Designing a minibinder for the exposed strand of LptC

The surface covered by the binder was an exposed beta strand of the target, together with a lysine-rich turn at its end and hydrophobic side chains on the adjoining sheet. The target was LptC, the periplasmic protein of the LPS export ABC transporter, from a Cloacimonadota bacterium. All structures and binding effects here were computed, not measured, and may be mistaken.

Target sequence: MKKVFLLILLLFSIIYCQRDQESKKKDEITLAPREGAEQFVLVDTKGNKKNWVLKAERANNYDDSIKIYDVIVEFYDSKGIYNSTLTSDSGVVYSVSGDMSATGHVKVTSKDSTILKTDYLDWNNKRKKIVTEDFVEITKKHSIITGKGMESDPNLEHIEIKKDFHAISRDIKED

Starting binder, 76 residues: MPRPYSFVAVRNEDDDDGDFIWINLEEVIKEVKEKNPGLSAEKIKGIILGFVDNYDDDDDDDLLTQLMILLESLSQ

Modelled complex:
């Protein structure tokens, strides 16, 4: 009886929250942001495994999107193992598609310590790709790569630079 | 300064409609605190977010189902 009652209460809370968001909540959320920390955690799963986890300190909701600040996104591979972390000053999440954009001091750090820096980055959720048309700097253990425009997997293993490709070899090693 | 509200949303891409299910943490924390007055809101939130961080699918149960089981256990 307690289990059934609690599940019913949780289901009512879930249903009420979704209904409220669909009906009129969008107008209240588009008002000026409230002061103080707000925490949002969005979890995308596939095959009962985490695909990505987004954490942000503030959010403003619109019809089909969420404006977020102080963005942290953790990407996982198809086996649910951690791949990389994205950080940025702000971003947008598109609720239906799971697409995202990240703006301002965008940095992606892979598990293998490859670091991507850019000003703006899109996550294409269907294709599982990160994409930008902006200048990128990619720092690897033995090289620094720059260019304009990029498409890559989120683990930065298969990076395609679209224009102005330049690479510098790094010989500095610390043992 | 109080935290005005927070939530967790979970999406399963395998579902045909593939949309986020939103869980209002402030409402959940309120319900848990009514049953467990000694737990702080910060502790309850930490338990929930820690579960999300450590989620593993060894049992074929989806994240939302496991999260609901956790929330039930906190209300005991």
């Amino acid at each position: 009886m307690k289990k059934v009652f609690l599940l019913i209460l949780l289901l009512f809370s879930i249903i009420y929250c979704q209904r409220d968001q669909e009906s009129k909540k969008k107008d209240e959320i588009t008002l000026a942001p409230r002061e103080g920390a707000e925490q949002f955690v969005l979890v995308d799963t596939k095959g009962n495994k985490k695909n990505w986890v987004l954490k942000a300190e503030r959010a403003n909701n619109y019809d089909d999107s969420i404006k977020i600040y102080d963005v942290i996104v953790e990407f996982y591979d198809s086996k649910g193992i951690y791949n990389s972390t994205l950080t940025s000053d702000s971003g947008v999440v598109y609720s239906v598609s799971g697409d995202m954009s990240a703006t301002g001091h965008v940095k992606v750090t892979s598990k293998d310590s490859t670091i991507l820096k850019t000003d703006y980055l899109d996550w294409n959720n269907k294709r599982k790709k990160i994409v930008t048309e902006d200048f990128v700097e990619i720092t690897k253990k033995h090289s620094i790569i720059t260019g304009k425009g990029m498409e890559s997997d989120p683990n930065l293993e298969h990076i395609e630079i679209k224009k102005d490709f330049h690479a510098i070899s790094r010989d500095i090693k610390e043992d | 300064m109080p935290r005005p509200y927070s939530f967790v949303a979970v999406r399963n891409e395998d579902d045909d409609d593939g949309d986020f299910i939103w869980i209002n943490l402030e409402e959940v924390i309120k319900e848990v605190k009514e049953k467990n007055p000694g737990l702080s809101a910060e502790k309850i939130k930490g338990i929930i977010l820690g579960f999300v961080d450590n989620y593993d699918d060894d049992d074929d149960d989806d994240l939302l189902t496991q999260l609901m089981i956790l929330l039930e256990s906190l209300s005991q």

The binder's first strand paired with the target's strand from Gln39 to Thr45. Each variant was compared with the reference, the best design up to then, which initially was the starting binder. Swapped residues always belong to the binder.

The variant with alanine in place of Ile21 and asparagine in place of Glu72 kept its predicted affinity and was not adopted. Ile21, on the second strand, had only grazed the target. Glu72, on the third helix, had rested on target Lys3 and Leu6, whereas in a shifted pose the asparagine met target Phe12 and Tyr16. Neither original side chain seemed essential.

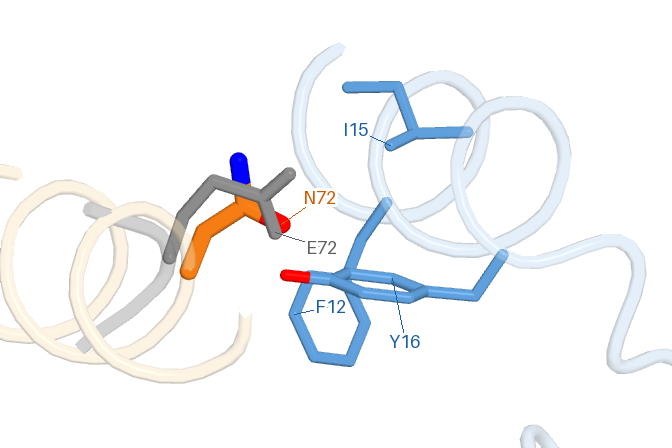
Asparagine in place of Glu72 near target Phe12, Ile15 and Tyr16, with the old binder overlaid on the new pose (old side chain gray, new orange, target blue). Throughout, dashed lines are the polar contacts of just the one model drawn; the description keeps to bonds found in a majority of the models.

For glutamine in place of Asp53 and aspartate in place of Glu72, the computed verdict was a poorer binder. Asp53, on the second helix, had formed a salt bridge with target Lys55, which neutral glutamine could only lean against. Asp72 traded target Lys3 and Leu6 for Val4. The lost charge pair may have contributed, though the swaps were not separated.

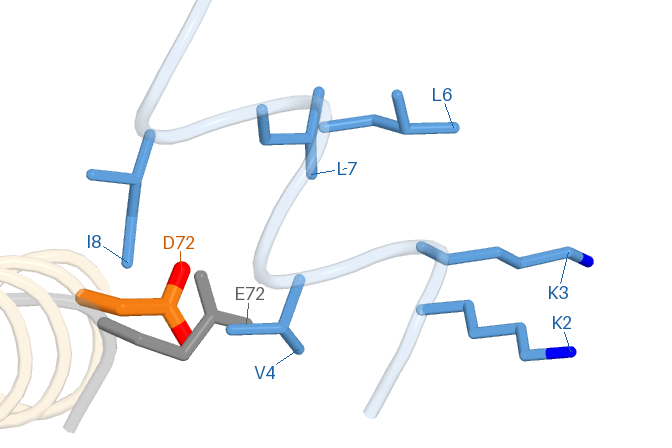
Aspartate in place of Glu72, with target Lys3, Val4 and Leu6.

The outcome of serine in place of Asp59 and phenylalanine in place of Leu63 was a predicted gain in binding, and this became the reference. Loop residue Asp59 had lacked a steady partner, while the serine made a backbone hydrogen bond to target Asn48. Leu63, on the third helix, had reached only target Thr45. The phenylalanine spread across target Val43, Thr45 and Lys50, and its backbone paired with Gly47. A broad ring plausibly suited this ledge of methyl groups and lysine methylenes, although the credit belonged to the pair.

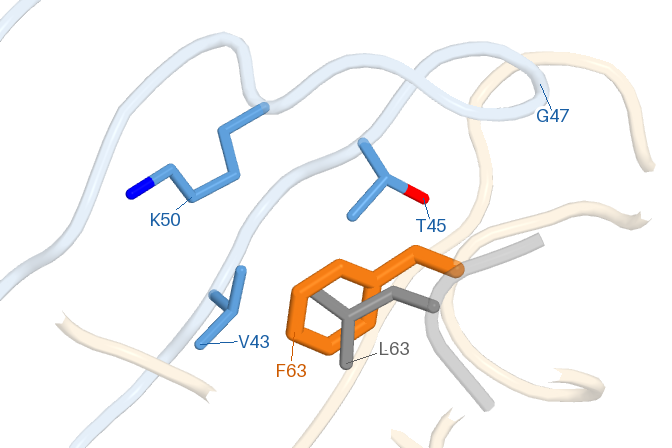
Phenylalanine in place of Leu63, with target Val43, Thr45, Gly47 and Lys50.

With aspartate in place of Asn12 and phenylalanine in place of Trp22, modelled binding worsened. Position 12, on the first strand, was marginal to the interface either way. Trp22, on the second strand, had covered target Phe40, Leu42 and Ile66. The smaller ring kept Ile66 and found Asn61 but left the other two, and the pose moved, suggesting that the patch needed the indole's breadth.

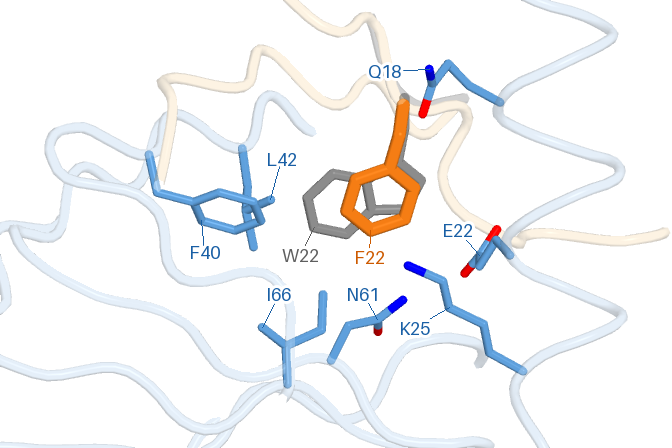
Phenylalanine in place of Trp22, with target Phe40, Leu42, Asn61 and Ile66.

The variant with phenylalanine in place of Ala9 and leucine in place of Glu13 lost a great deal of predicted affinity. Ala9 had paired its backbone with target Val41 and Val43. Glu13, in the following loop, had bonded to target Thr45, Asn51, Asn125 and Lys128. Neither replacement held a steady contact, and the strand pairing came apart in a displaced pose. The ring may have crowded the strand, and leucine could not supply glutamate's polar bonds.

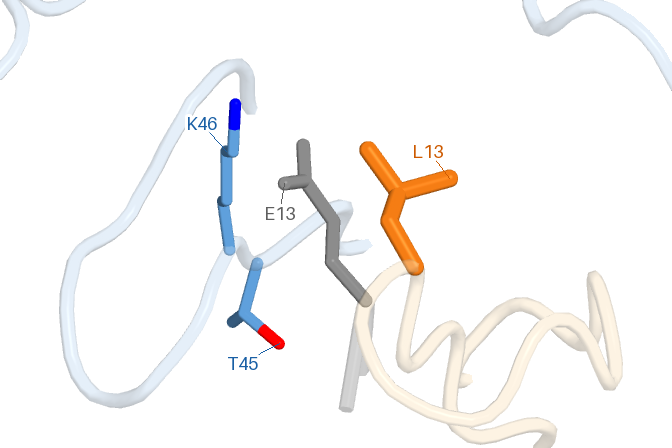
Leucine in place of Glu13 near target Thr45 and Lys46, with the old binder overlaid on the new pose.

Proline in place of both Tyr5 and Gly18 was judged a better binder by the prediction, and both swaps were carried forward. In the reference, Tyr5 had merely brushed target Gln39, whereas Pro5 nestled against Gln39, Phe40 and Val41 just ahead of the binder's first strand. Position 18 stayed at the fringe of target Ser95 and Val96. Binder Glu13 also gained a salt bridge with target Lys46. Proline restricts the backbone, so either swap may have steadied its loop.

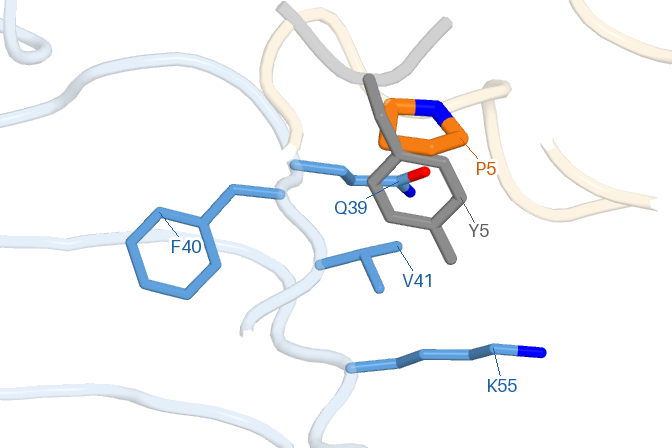
Proline in place of Tyr5, with target Gln39, Phe40 and Val41.

Asparagine in place of Ser6 and aspartate in place of Asn12 brought no real change in computed binding, and the reference stood. Position 6 still paired with target Gln39 through the main chain, and position 12 still bonded to the backbone of target Gly47. Tolerance of Asp12 here hinted that Phe22 had caused the earlier loss, albeit in a different background.

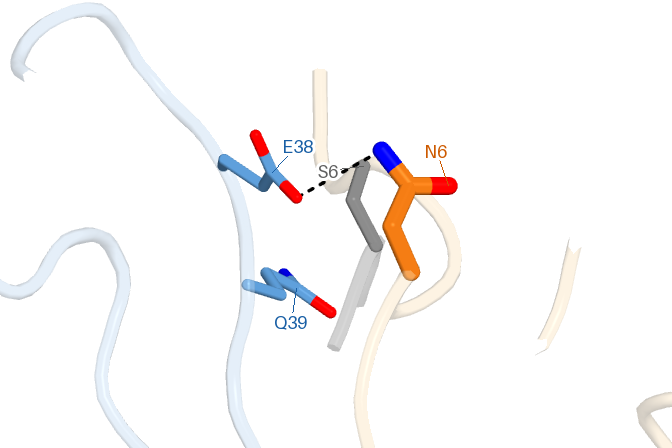
Asparagine in place of Ser6, with target Glu38 and Gln39.

When isoleucine stood in place of Phe7 and methionine in place of Phe20, predicted binding weakened. Ile7 kept the strand pairing and target Phe40 but exchanged Pro33 for Ala37. Loop residue Phe20 had lain among target Leu42, Trp52, Ile66, Val93 and Ser95, and methionine missed Trp52 and Val93. The pose shifted too. A slender chain probably filled that hydrophobic site less well than a flat ring.

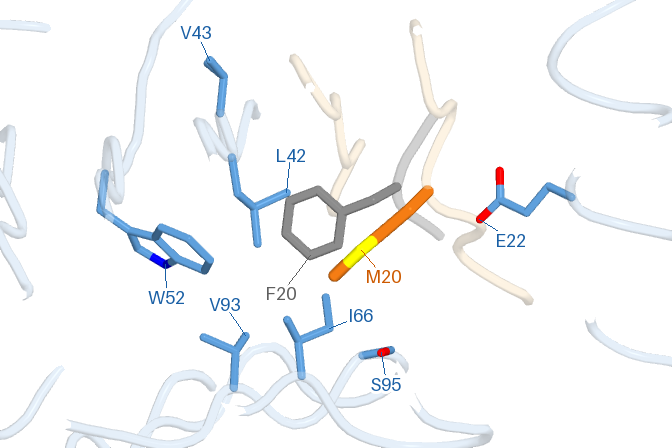
Methionine in place of Phe20, with target Leu42, Trp52, Ile66, Val93 and Ser95.

The variant with glycine in place of Ala9 and phenylalanine in place of Leu71 lost affinity in the model. Gly9 preserved the backbone bonds to target Val41 and Val43, and position 71, on the third helix, gave up only a faint touch on target Leu11. These contacts explained little, though glycine is a poor strand former and the binder's hold on target Gly47 slipped.

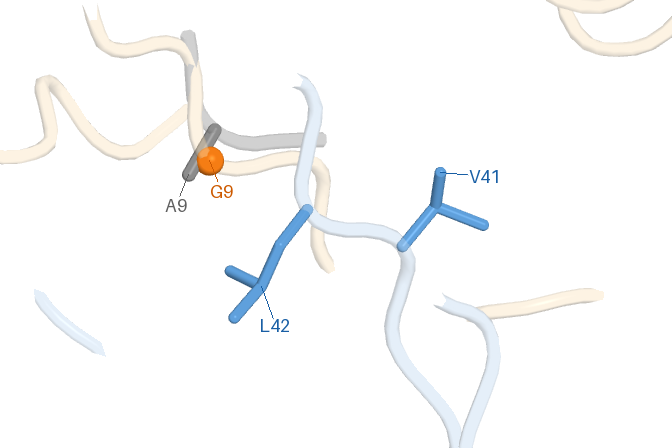
Glycine in place of Ala9, with target Val41 and Leu42.

The prediction for aspartate in place of Glu13 and methionine in place of Gln66 was an impaired binder. Gln66, on the third helix, had scarcely met target Asn48, and methionine had no steady partner. Asp13 kept its backbone bond to target Thr45 but lost the salt bridges to Lys46 and Lys128 and the hydrogen bond to Asn51. With the charge unchanged, being one methylene short was the likely problem.

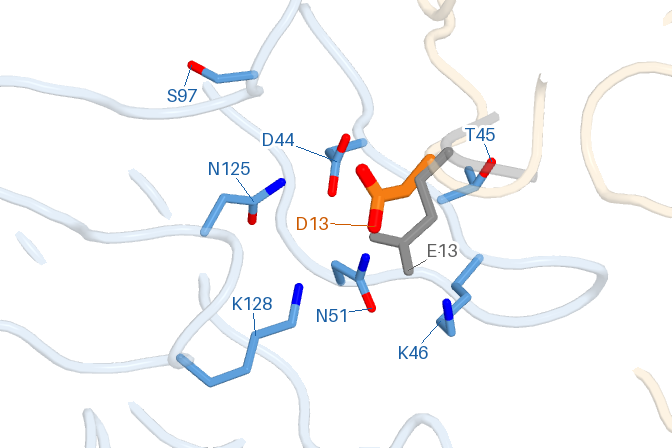
Aspartate in place of Glu13, with target Thr45, Lys46, Asn51 and Lys128.

The outcome of tryptophan in place of Pro18 and histidine in place of Trp22 was a large predicted loss of binding. The complex could not be placed with confidence, so the new contacts were unknown. Trp22 had by then spanned target Ala32, Pro33, Phe40, Leu42 and Ile66, presumably a poor setting for a smaller, polar ring. The bulky residue in the loop at position 18 may also have hurt.

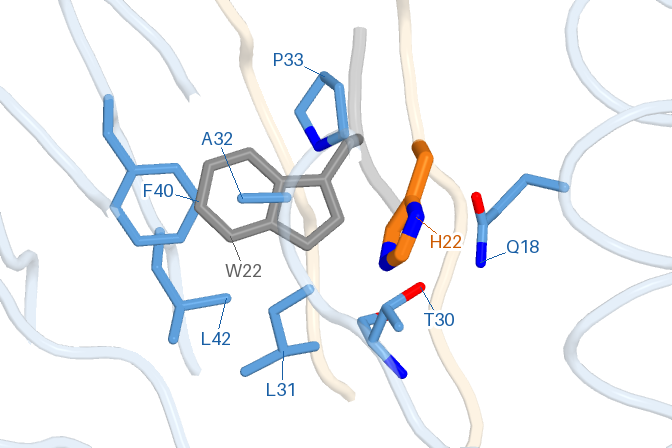
Histidine in place of Trp22, with target Ala32, Pro33, Phe40 and Leu42.

With glutamate in place of Asp62 and phenylalanine in place of Leu64, computed binding declined. Asp62, just before the third helix, had sat against target Gly47, while the longer glutamate only skimmed Asn48. Position 64 had no steady target contact in either form. The pose moved and binder Glu13 lost its salt bridge to target Lys46, so the harm may have been partly indirect.

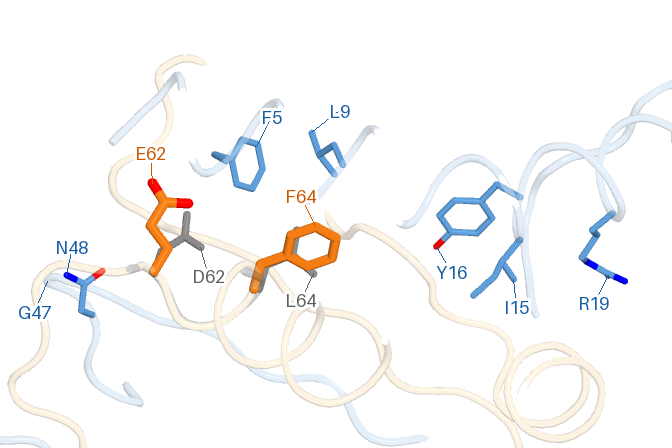
Phenylalanine in place of Leu64 and glutamate in place of Asp62, with target residues including Ile15, Tyr16, Gly47 and Asn48.

The variant with tyrosine in place of Phe7 and alanine in place of Leu71 suffered a steep fall in predicted affinity. Tyr7 stayed paired with the target strand and touched Pro33, but left Phe40 as the pose changed. Binder Arg3 and Pro5 lost target Gln39, and Ala71 had no steady contact. Leu71 had contributed so little directly that it may instead have supported the binder's fold.

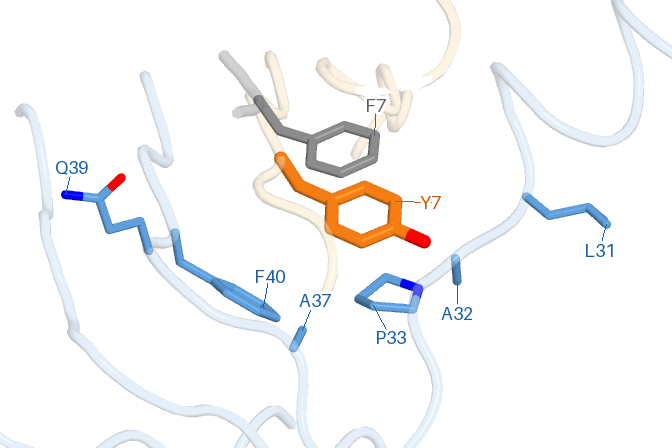
Tyrosine in place of Phe7, with target Pro33, Gln39 and Phe40.

Tyrosine in place of Phe7, now with phenylalanine in place of Pro18, was rated a weaker binder by the model. This time the tyrosine retained target Pro33 and Phe40 and added Ala37, so the hydroxyl did not necessarily dislodge the ring. Phe18 stayed peripheral. The swapped residues' contacts did not explain the decline, though binder Glu13 again lost its salt bridge to target Lys46.

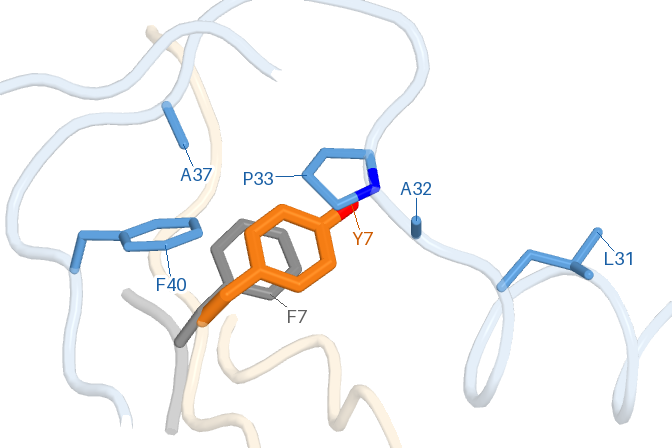
Tyrosine in place of Phe7, with target Pro33, Ala37 and Phe40.

Tyrosine in place of Asp53 and tryptophan in place of Phe63 resulted in a severe loss of modelled binding. Tyr53 gave up the salt bridge with target Lys55 but lay against it, Val41 and Val53. Trp63 hardly reached target Thr45, and phenylalanine's contacts with Val43, Lys50 and Gly47 vanished. The indole was probably too large for a ledge that leucine had only partly covered.

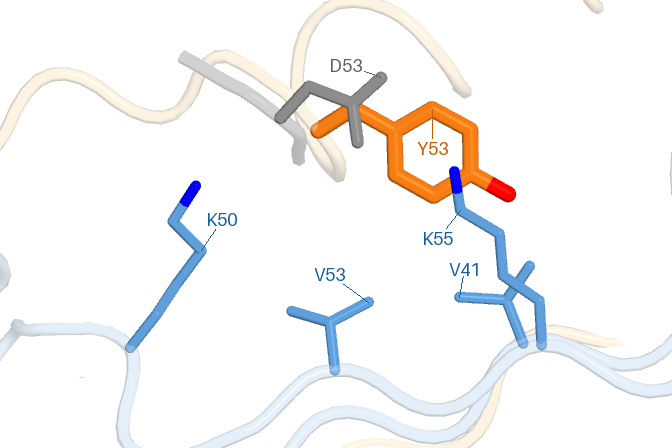
Tyrosine in place of Asp53, with target Val41, Lys50, Val53 and Lys55.

With leucine in place of Pro4 and proline in place of Tyr55, predicted binding improved, and this became the reference. Position 4 still only brushed target Gln39. Pro55, in the loop after the second helix, kept tyrosine's contact with target Lys50 but relinquished Asn48. Elsewhere, binder Asn24 gained backbone pairing and side-chain contact with target Ile29, while binder Asp53 lost its salt bridge to target Lys55, which was evidently dispensable. Local contacts did not account for the gain, though a stiffer loop might have helped.

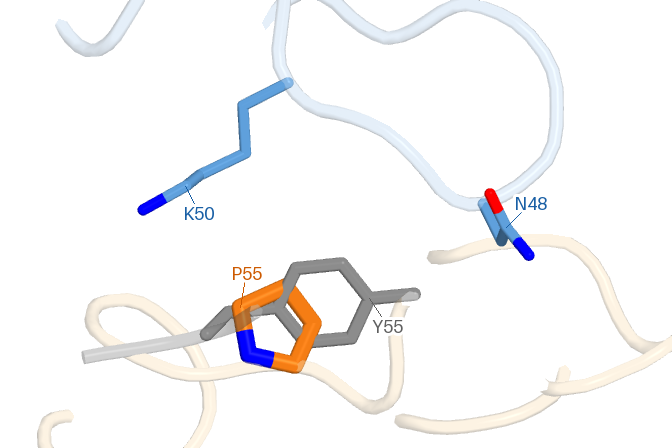
Proline in place of Tyr55, with target Asn48 and Lys50.

That variant was the best overall, carrying Leu4, Pro5, Pro18, Pro55, Ser59 and Phe63. Its interface was modelled with confidence, and it was predicted to bind far better than the starting design.

Final binder: MPRLPSFVAVRNEDDDDPDFIWINLEEVIKEVKEKNPGLSAEKIKGIILGFVDNPDDDSDDDFLTQLMILLESLSQ

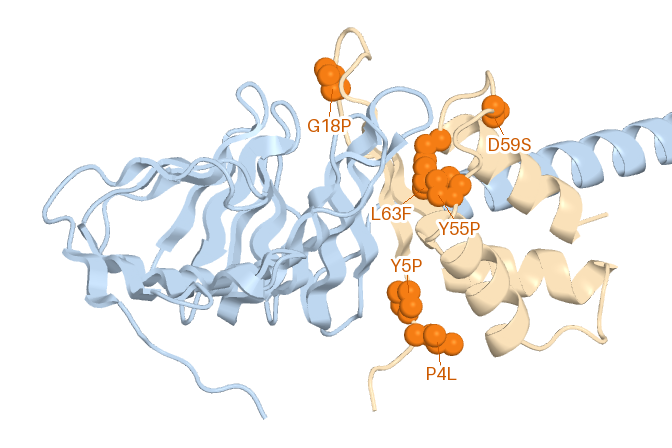
The whole final complex, with the target pale blue, the binder pale orange and side chains that differ from the start as orange spheres.

The predictions favored a binder that paired with target Gln39 to Thr45 through positions 6, 7, 9, 11 and 13, with alanine at 9. Binder Arg11, never varied, also formed a salt bridge with target Asp44. The hydrophobic surface around target Phe40, Leu42, Trp52 and Ile66 was best served by phenylalanine at binder positions 7 and 20 and tryptophan at 22. Phenylalanine at 63 suited the ledge of target Val43, Thr45 and Lys50, and glutamate at 13 had the reach for target Lys46 and Lys128. Prolines at binder loop positions 5, 18 and 55 accompanied gains.

Because swaps came in pairs, each preference remained an inference. The predictions argued against glycine or a bulky ring at 9, a shorter or nonpolar residue at 13, smaller side chains at 20 and 22, tyrosine or isoleucine at 7, aromatics at 18 and tryptophan at 63.